Side-chain choices for a minibinder against ribosomal protein uS11

How can a pair of helices grip a surface that mixes polar and nonpolar groups? This site on small ribosomal subunit protein uS11, built largely of strands and loops, sets hydroxyls and amides among aromatic rings and small hydrophobic side chains. Covering nonpolar surface is generally favorable, but a polar group that loses its water needs a new partner.

Target sequence: MAKRKVTNKKRVVKKNIARGIIHIAATFNNTSVTITDEMGNVICWSTAGALGFKGSKKSTPYAAQQAVEDAVVKAKEHGIKELGIKVQGPGSGRETAVKSLGSIEGIKVLWFKDVTPLPHNGCRPPKRRRV

Starting binder, 76 residues: SLPEEMIDFIEEQLQDIRELLRLIRELAREGSEPAYREIIELLRDIAFILESISLVIRGLIQVVREEIEENFHHHH

The predicted pose of the binder on its target:
């Protein structure tokens, strides 16, 4: 087999980045997952839509789990071993996406940041956040 | 190709925003307090989608810059 530039060009693998950030956007109608390095440069991504889920199924917990797992598989191919977690949005897949990260072999979770603020100050804010 | 895949991601996210805006219009016509509360949640979803688009656009810019540099140097 002749050397194909993709197959023999390890320059694509030059992104051997051991530490990154997984950005989970769990919205009403989709769950999207983007994995970046610590500087915010995108390494890989996945969405429920790209995996073939349609309509309301794109925002289900199962679809969110699949999007997270797909993105992490791609990140491991780039050498990722440690991830910080940035989660946004109150979508129904939020909890499942975060939980599936904790059970993935070969990935150490470095930190967790929930950036879903709800500054509602008419009454005392609820002590429990559904995100 | 990689740029096309990034563009496909962005287009999917824009379609999601379009769908959320349609729902927001319906809720605004209803005009009840629960409908207004739902609009706020959908607007927050749109903001999160826009952030995801921004991340991927920054990556696309870098991919294009790298392609420019390679093409310039590889023609010498």
């Amino acid at each position: 087999m002749a050397k194909r530039k993709v197959t023999n060009k390890k320059r694509v693998v030059k992104k051997n980045i051991a530490r990154g950030i997984i950005h989970i956007a769990a919205t009403f109608n989709n769950t999207s997952v983007t994995i970046t390095d610590e500087m915010g440069n995108v390494i890989c991504w996945s969405t429920a839509g790209a995996l073939g889920f349609k309509g309301s199924k794109k925002s289900t917990p199962y679809a969110a789990q699949q999007a997270v797992e797909d993105a992490v598989v791609k990140a491991k191919e780039h050498g990722i071993k440690e991830l910080g977690i940035k989660v946004q949005g109150p979508g129904s897949g939020r909890e499942t996406a975060v939980k599936s990260l904790g059970s993935i072999e070969g990935i150490k979770v470095l930190w967790f940041k929930d950036v879903t603020p709800l500054p509602h100050n008419g009454c005392r804010p609820p002590k429990r956040r559904r995100v | 190709s990689l740029p096309e895949e990034m563009i496909d991601f962005i287009e999917e996210q824009l379609q999601d925003i379009r769908e959320l805006l349609r729902l927001i219009r319906e809720l605004a016509r209803e005009g009840s307090e629960p409908a207004y509360r739902e609009i706020i949640e959908l607007l927050r979803d749109i903001a999160f989608i826009l952030e995801s688009i921004s991340l991927v656009i920054r990556g696309l810019i870098q991919v294009v810059r790298e392609e420019i540099e390679e093409n310039f140097h590889h023609h010498h």

All structures and changes in binding described here are computed by a model that assesses predicted interfaces, and none is measured. Mutations are always in the binder, and each variant is compared with the parent sequence, meaning the best design up to that point.

1. What happens when E12H in the first helix is combined with V56W in the second? Prediction: The variant is less likely to bind, by the model. In the parent sequence, binder Glu12 hydrogen-bonds to target Asn30, Thr47 and the Gly49 backbone, while binder Val56 grazes target Val42. The variant cannot be placed reliably, so lost hydrogen bonds and tryptophan crowding are only possible explanations. Neither mutation is kept.

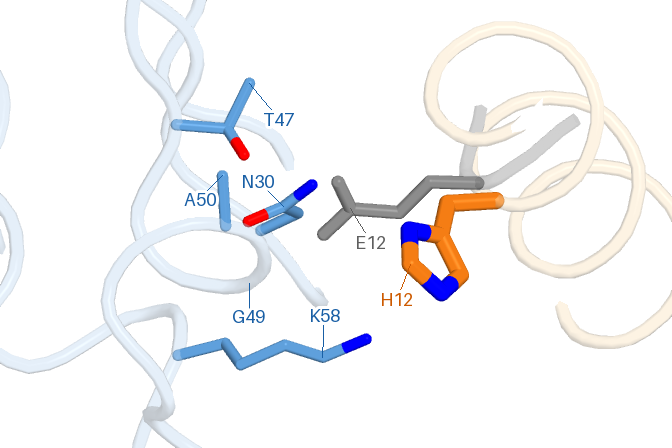
E12H is shown near target Asn30, Thr47 and Gly49, with the old side chain gray, the new one orange and target residues blue. Here and below, any dashes link polar atoms that lie close in one sampled model; the text goes by what most predictions agree on, which may be fewer bonds.

2. How does F48H, a smaller and more polar ring in the second helix, fare? Prediction: The modelled likelihood of binding hardly moves. Binder Phe48 rests against target Gln88 and Gly89, whereas histidine contacts Gln88 and hydrogen-bonds to it. The new bond may offset the lost packing. Phenylalanine stays.

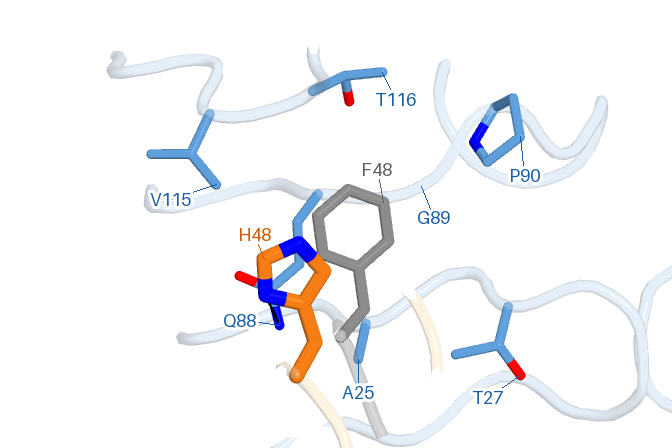
F48H is shown with target Ala25, Thr27, Gln88 and Gly89.

3. What follows from replacing a glutamate in each helix, with E19Q and E51R? Prediction: Binding is about as likely as before, by the model. Binder Glu19 lightly brushes target Asn29, and binder Glu51 hydrogen-bonds to target Gln88. The variant's placement is uncertain, so contacts cannot explain the tolerance. The parent sequence stands.

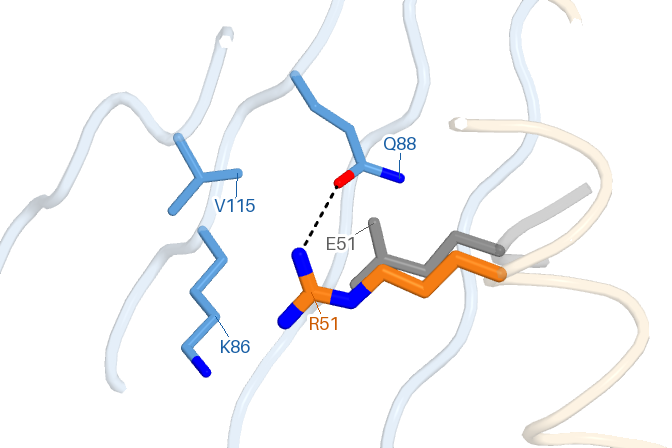
E51R appears beside target Lys86, Gln88 and Val115.

4. Suppose the first helix takes F9Q and D16L: what changes? Prediction: The model finds this variant less likely to bind. Binder Phe9 lies against target Ser32, Trp45 and Thr47, while the binder's Asp16 side chain hydrogen-bonds to target Asn30 and forms a salt bridge with target Lys58. No dependable pose emerges for the variant, but losing either the ring or the carboxylate could be costly. Both mutations are dropped.

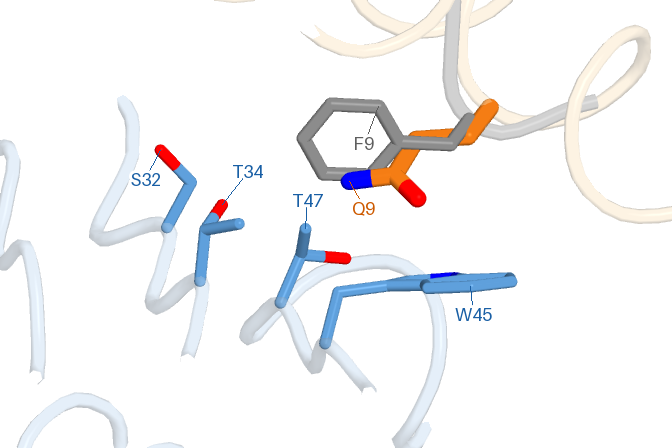
F9Q, laid onto the earlier design's pose, is shown with target Ser32, Thr34, Trp45 and Thr47.

5. What do S52I and L55M, a turn apart in the second helix, do together? Prediction: Binding becomes far more likely, by the model. Binder Ser52 only skims target Ala25 and Ser32, but isoleucine settles against target His23 and Thr34. Binder Met55 retains leucine's contacts with target His23 and Thr36 and also reaches Gly40. The pose shifts: binder Phe48 gains target Ile24 and Ala25, and binder Asp45 trades its hydrogen bond to the target's Phe28 backbone for one to Gln88. Binder Asp16 and Ile49 lose their packing against target Asn29 and Thr27, respectively. Fuller nonpolar coverage of the strands plausibly explains the gain, though neither mutation can be credited alone. Both enter the parent sequence.

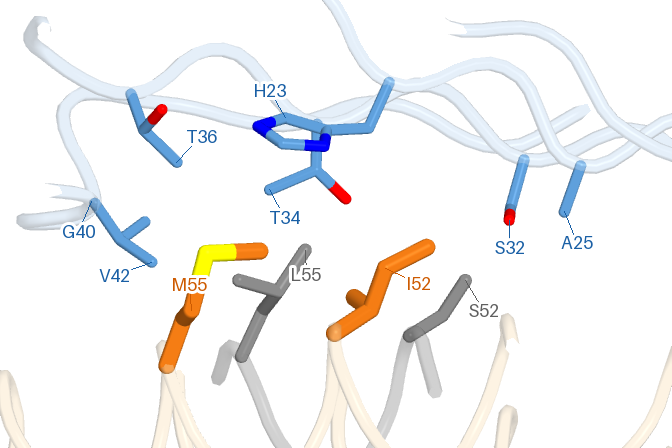
S52I and L55M are shown among target His23, Thr34, Thr36 and Gly40.

6. What is the effect of placing a positive charge in the first helix with L23R? Prediction: By the model, the variant is more likely to bind. Leucine and arginine both lean on target Phe28, so the contacts do not explain the difference. Arginine can interact favorably with an aromatic ring while tolerating water, which may help beside this loop. The mutation is carried forward.

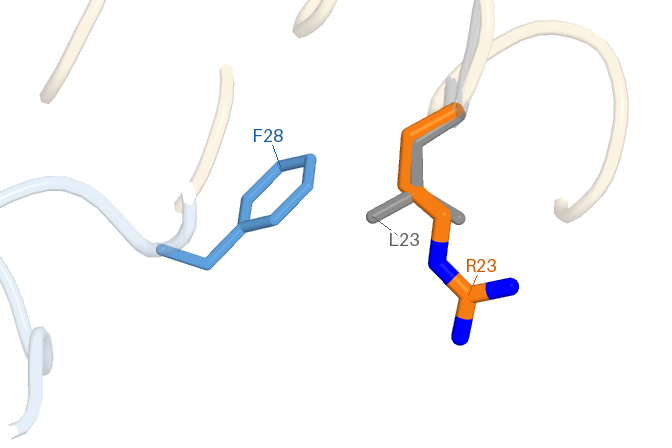
L23R is shown at target Phe28, with the old binder laid onto the new pose.

7. How does the interface respond to E5I in the first helix plus F48W? Prediction: The computed likelihood of binding falls sharply. Binder Ile5 meets target Trp45 more fully than glutamate does. Binder Phe48 by now touches target His23, Ile24, Ala25, Lys86, Gln88 and Val115, and tryptophan gives up Ile24 and Val115. Binder Ile52 also loses target His23 and Thr34, and binder Glu41 loses target Pro117. The larger ring may disturb neighboring packing, although E5I could contribute. Neither is kept.

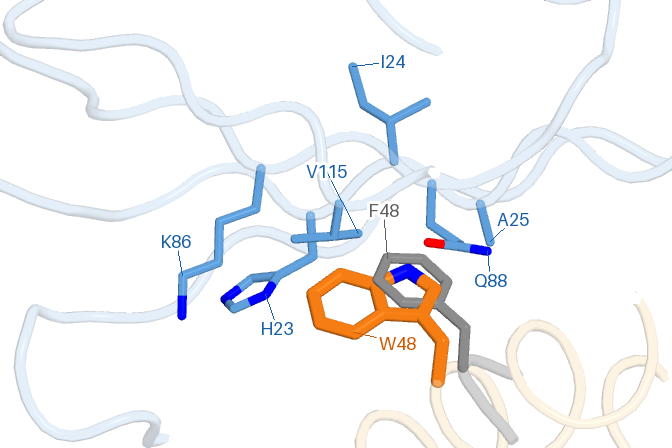
F48W is shown with target His23, Ile24, Ala25, Lys86, Gln88 and Val115.

8. What about E33A with F48M, both in the second helix? Prediction: This pair is far less likely to bind, by the model. Binder position 33 has no lasting target contact in either form. Binder Met48 keeps target Ala25 and Gln88, but exchanges phenylalanine's other partners for Thr27 and Gly89. Binder Ile52 loses target His23, and hydrogen bonds from binder Gln13 to target Ser32 and binder Asp45 to target Gln88 disappear. Gains elsewhere, including a salt bridge from binder Asp16 to target Lys58, apparently do not compensate. A flexible chain may fill this space less well than a flat ring. The parent sequence is retained.

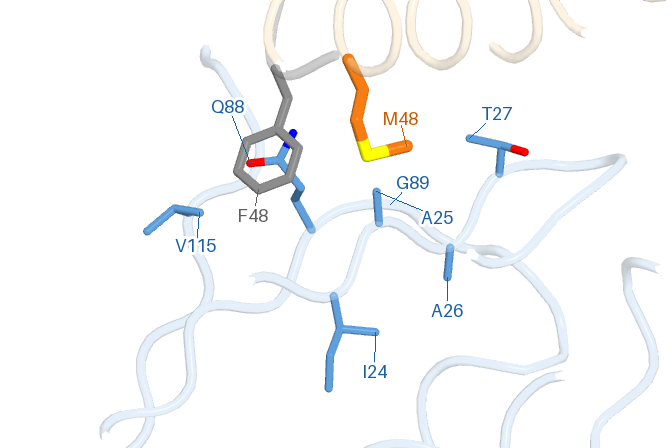
F48M is shown among target Ile24, Ala25, Thr27, Gln88 and Gly89.

9. Does N71H, near the end of the second helix, matter? Prediction: The model sees essentially no change in the likelihood of binding. Neither side chain engages the target steadily, and binder Glu41 loses touch with target Pro117 at no evident cost. Asparagine stays.

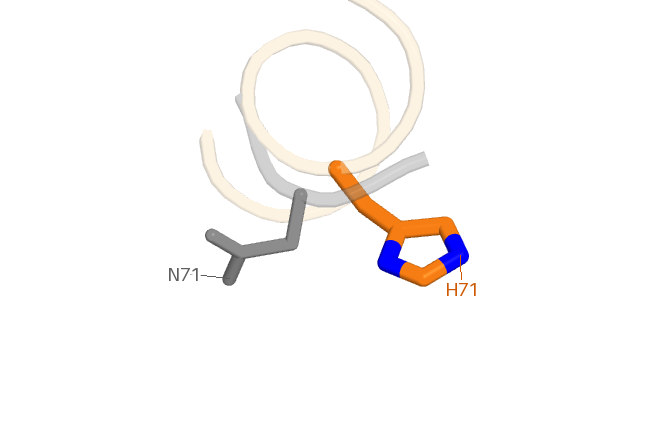
N71H is shown with the old binder laid onto the new pose and no target residue close enough to draw.

10. What results from introducing tyrosines through F9Y and E70Y? Prediction: The variant is about as likely to bind as the parent sequence, by the model. Binder Tyr9 preserves the ring's contacts with target Trp45 and Thr47 and adds hydrogen bonds to target Thr34 and the Val33 backbone. Binder position 70 loses target Lys10, and binder Glu41 loses target Pro117. The new bonds may only repay the cost of taking a hydroxyl out of water, or the losses may cancel them. Neither mutation is adopted.

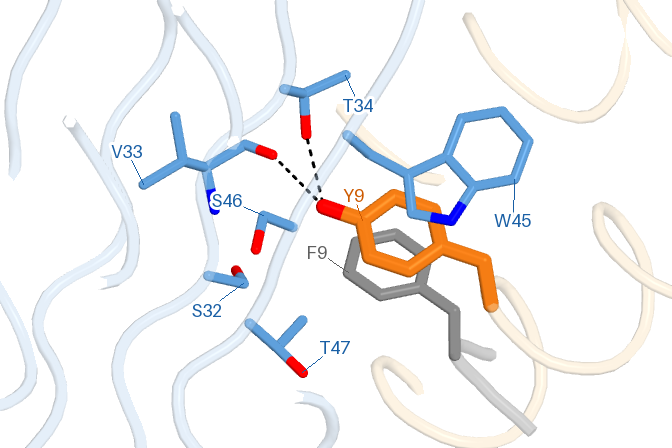
F9Y appears with target Val33, Thr34, Trp45 and Thr47.

11. What if E12K reverses one charge in the first helix while D16A removes another? Prediction: Binding is far less likely, according to the model. Binder Glu12 hydrogen-bonds to target Asn30 and Thr47, and binder Asp16 also bonds to that asparagine. Lysine merely brushes target Thr47, alanine scarcely reaches target Thr27, and binder Glu41 again loses target Pro117. Neither new side chain accepts hydrogen bonds, a likely reason for the decline, though their shares are unknown. Both are discarded.

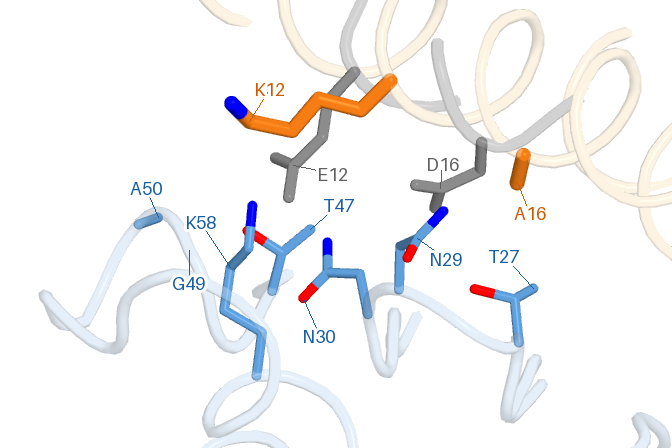
E12K and D16A are shown near target Thr27, Asn30, Thr47 and Lys58.

12. How does F9D fare alongside E67Q in the second helix? Prediction: The model makes this variant much less likely to bind. Binder Phe9 covers target Trp45 and Thr47, whereas binder Glu67 has only a glancing contact with target Lys10. A short, charged aspartate would be a poor substitute against the target's tryptophan, but with paired mutations and no trustworthy pose, that is an inference. The parent sequence stands.

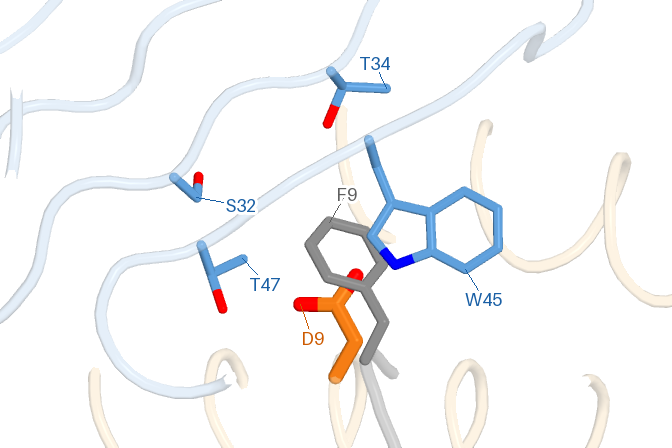
F9D is shown with target Ser32, Thr34, Trp45 and Thr47.

13. What comes of E12Q and L42I, which both roughly preserve size? Prediction: The variant is less likely to bind, by the model. Binder Gln12 lacks glutamate's hydrogen bonds to target Asn30 and Thr47, keeping only a light touch on the latter. In the second helix, binder Leu42 rests on target Phe28, but isoleucine finds no steady partner. The altered charge, the altered branching or both may be responsible. Neither mutation is kept.

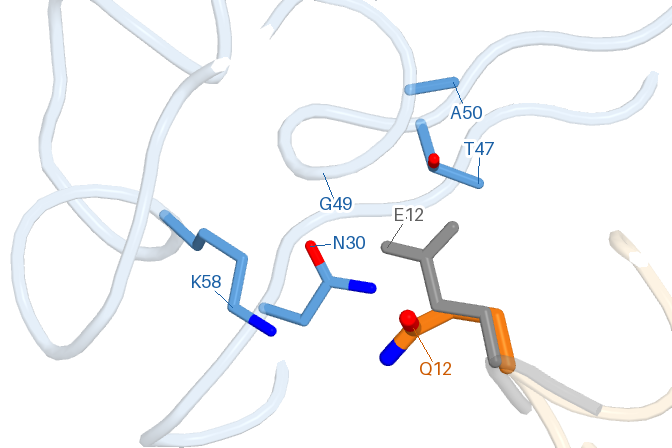
E12Q is shown beside target Asn30, Thr47 and Gly49.

14. What happens when E33Q and D45L remove acidic groups from the second helix? Prediction: The modelled likelihood of binding rises. Binder Asp45 hydrogen-bonds to target Gln88, whereas leucine nestles against target Thr27, Gln88 and Gly89. Binder position 33 has no steady contact before or after. Nonpolar packing may be worth more here than a hydrogen bond from a partly buried charge, although D45L is not tested alone. Both mutations join the parent sequence.

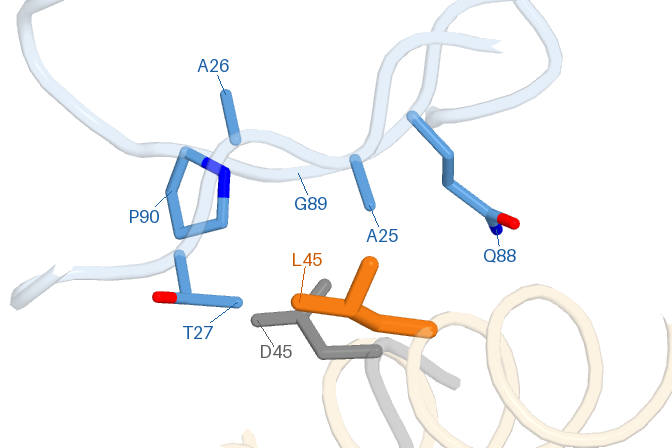
D45L is shown among target Thr27, Gln88, Gly89 and Pro90.

15. How do L2Y and L20Q in the first helix affect the design? Prediction: By the model, binding is about equally likely. Binder Leu2 contacts target Arg11, while tyrosine lies against target Trp45 instead. Binder position 20 remains marginal beside target Thr27 and Phe28, with glutamine also grazing Asn29, and binder Glu19 loses its hydrogen bond to target Asn29. These exchanges seem to balance, and the parent sequence is unchanged.

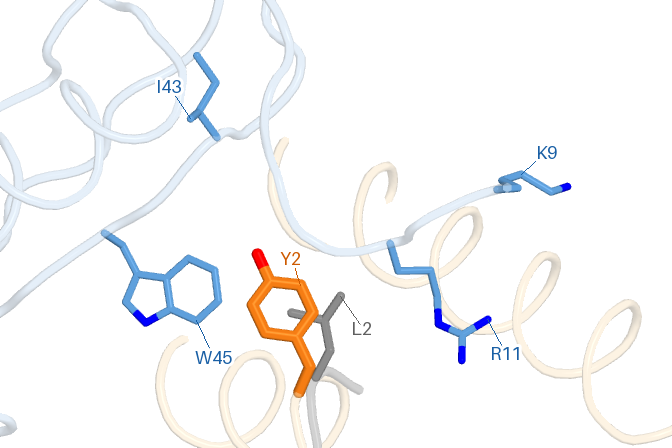
L2Y appears with target Lys9, Arg11, Ile43 and Trp45.

16. What follows when D16T and I52S put a hydroxyl in each helix? Prediction: The variant is far less likely to bind in the model. Binder Thr16 keeps aspartate's contact with target Thr27 but loses target Asn30, hydrogen bond included. Binder Ser52 hardly reaches target Thr34, where isoleucine covers both His23 and Thr34. The pose shifts, and binder Glu19 no longer lies against target Asn29. Lost polar bonding and lost packing could each contribute. Both mutations are dropped.

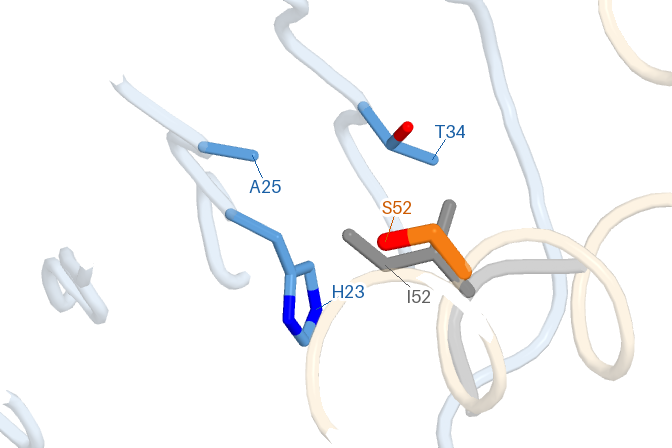
I52S is shown with target His23, Ala25 and Thr34.

17. What is the effect of shortening one acid with E19D and reversing another's charge with E41R? Prediction: The computed likelihood of binding stays about level. Binder Asp19 retains glutamate's hydrogen bond to target Asn29 but not its packing. Binder Glu41 has no steady contact in this parent sequence, and arginine only skirts target Gln88, Pro90, Thr116 and Pro117. The pose shifts and a backbone hydrogen bond links binder Leu45 with target Gln88, for no apparent net benefit. Neither mutation is adopted.

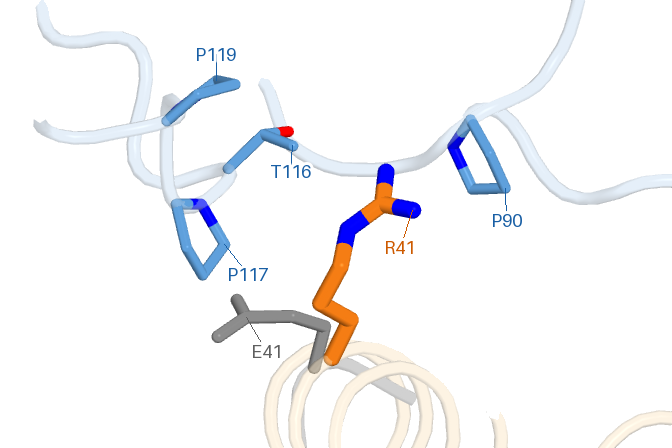
E41R is shown near target Pro90, Thr116, Pro117 and Pro119.

18. What does L2D do at the start of the first helix? Prediction: The variant is neither clearly more nor less likely to bind, by the model. Binder Leu2 touches target Arg11, while aspartate makes no lasting contact despite the opposite charge nearby. The leucine contact therefore seems dispensable. The parent sequence stays.

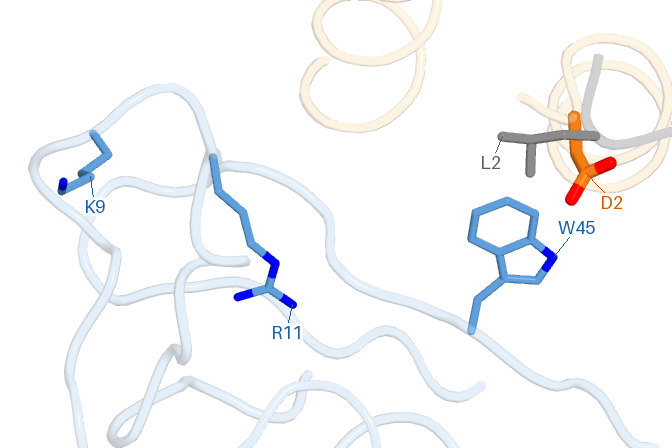
L2D is shown with target Lys9, Arg11 and Trp45.

The best design carries L23R, E33Q, D45L, S52I and L55M. By the model, it is far more likely to bind than the starting binder, and its interface is predicted with confidence.

Final sequence: SLPEEMIDFIEEQLQDIRELLRRIRELAREGSQPAYREIIELLRLIAFILEIISMVIRGLIQVVREEIEENFHHHH

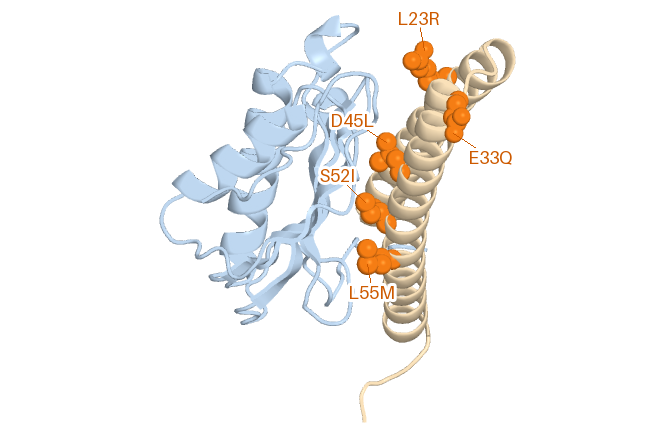
The whole final complex is shown with the target pale blue, the binder pale orange and the side chains that differ from the start as orange spheres.

What, then, does this target want? Along the binder's second helix, the predictions favor a nonpolar ridge: Leu45 against target Thr27, Gln88 and Gly89; Phe48 across the target strands bearing His23 and Lys86; Ile52 against target His23 and Thr34; and Met55 reaching target Thr36 and Gly40. Shape appears to matter at binder position 48. Histidine is tolerated in the starting pose, while variants with tryptophan or methionine fare far worse in the later one.

Along the binder's first helix, the predictions favor an aromatic ring at position 9, either phenylalanine or tyrosine, against target Trp45. They also favor the carboxylates of binder Glu12 and Asp16 as hydrogen-bond partners for target Asn30, with Glu12 also bonding to target Thr47. The evidence for these positions comes from paired mutations. Arginine at binder position 23 is favored on its own, although its contact with target Phe28 is not among the steady ones in the final complex.

The predictions argue against a nonaromatic polar residue at binder position 9, replacing the acids at 12 and 16, or shrinking 52 to serine. The mutations tried at binder positions 2, 19, 20, 41, 51, 70 and 71 make little predicted difference, which suggests more freedom there.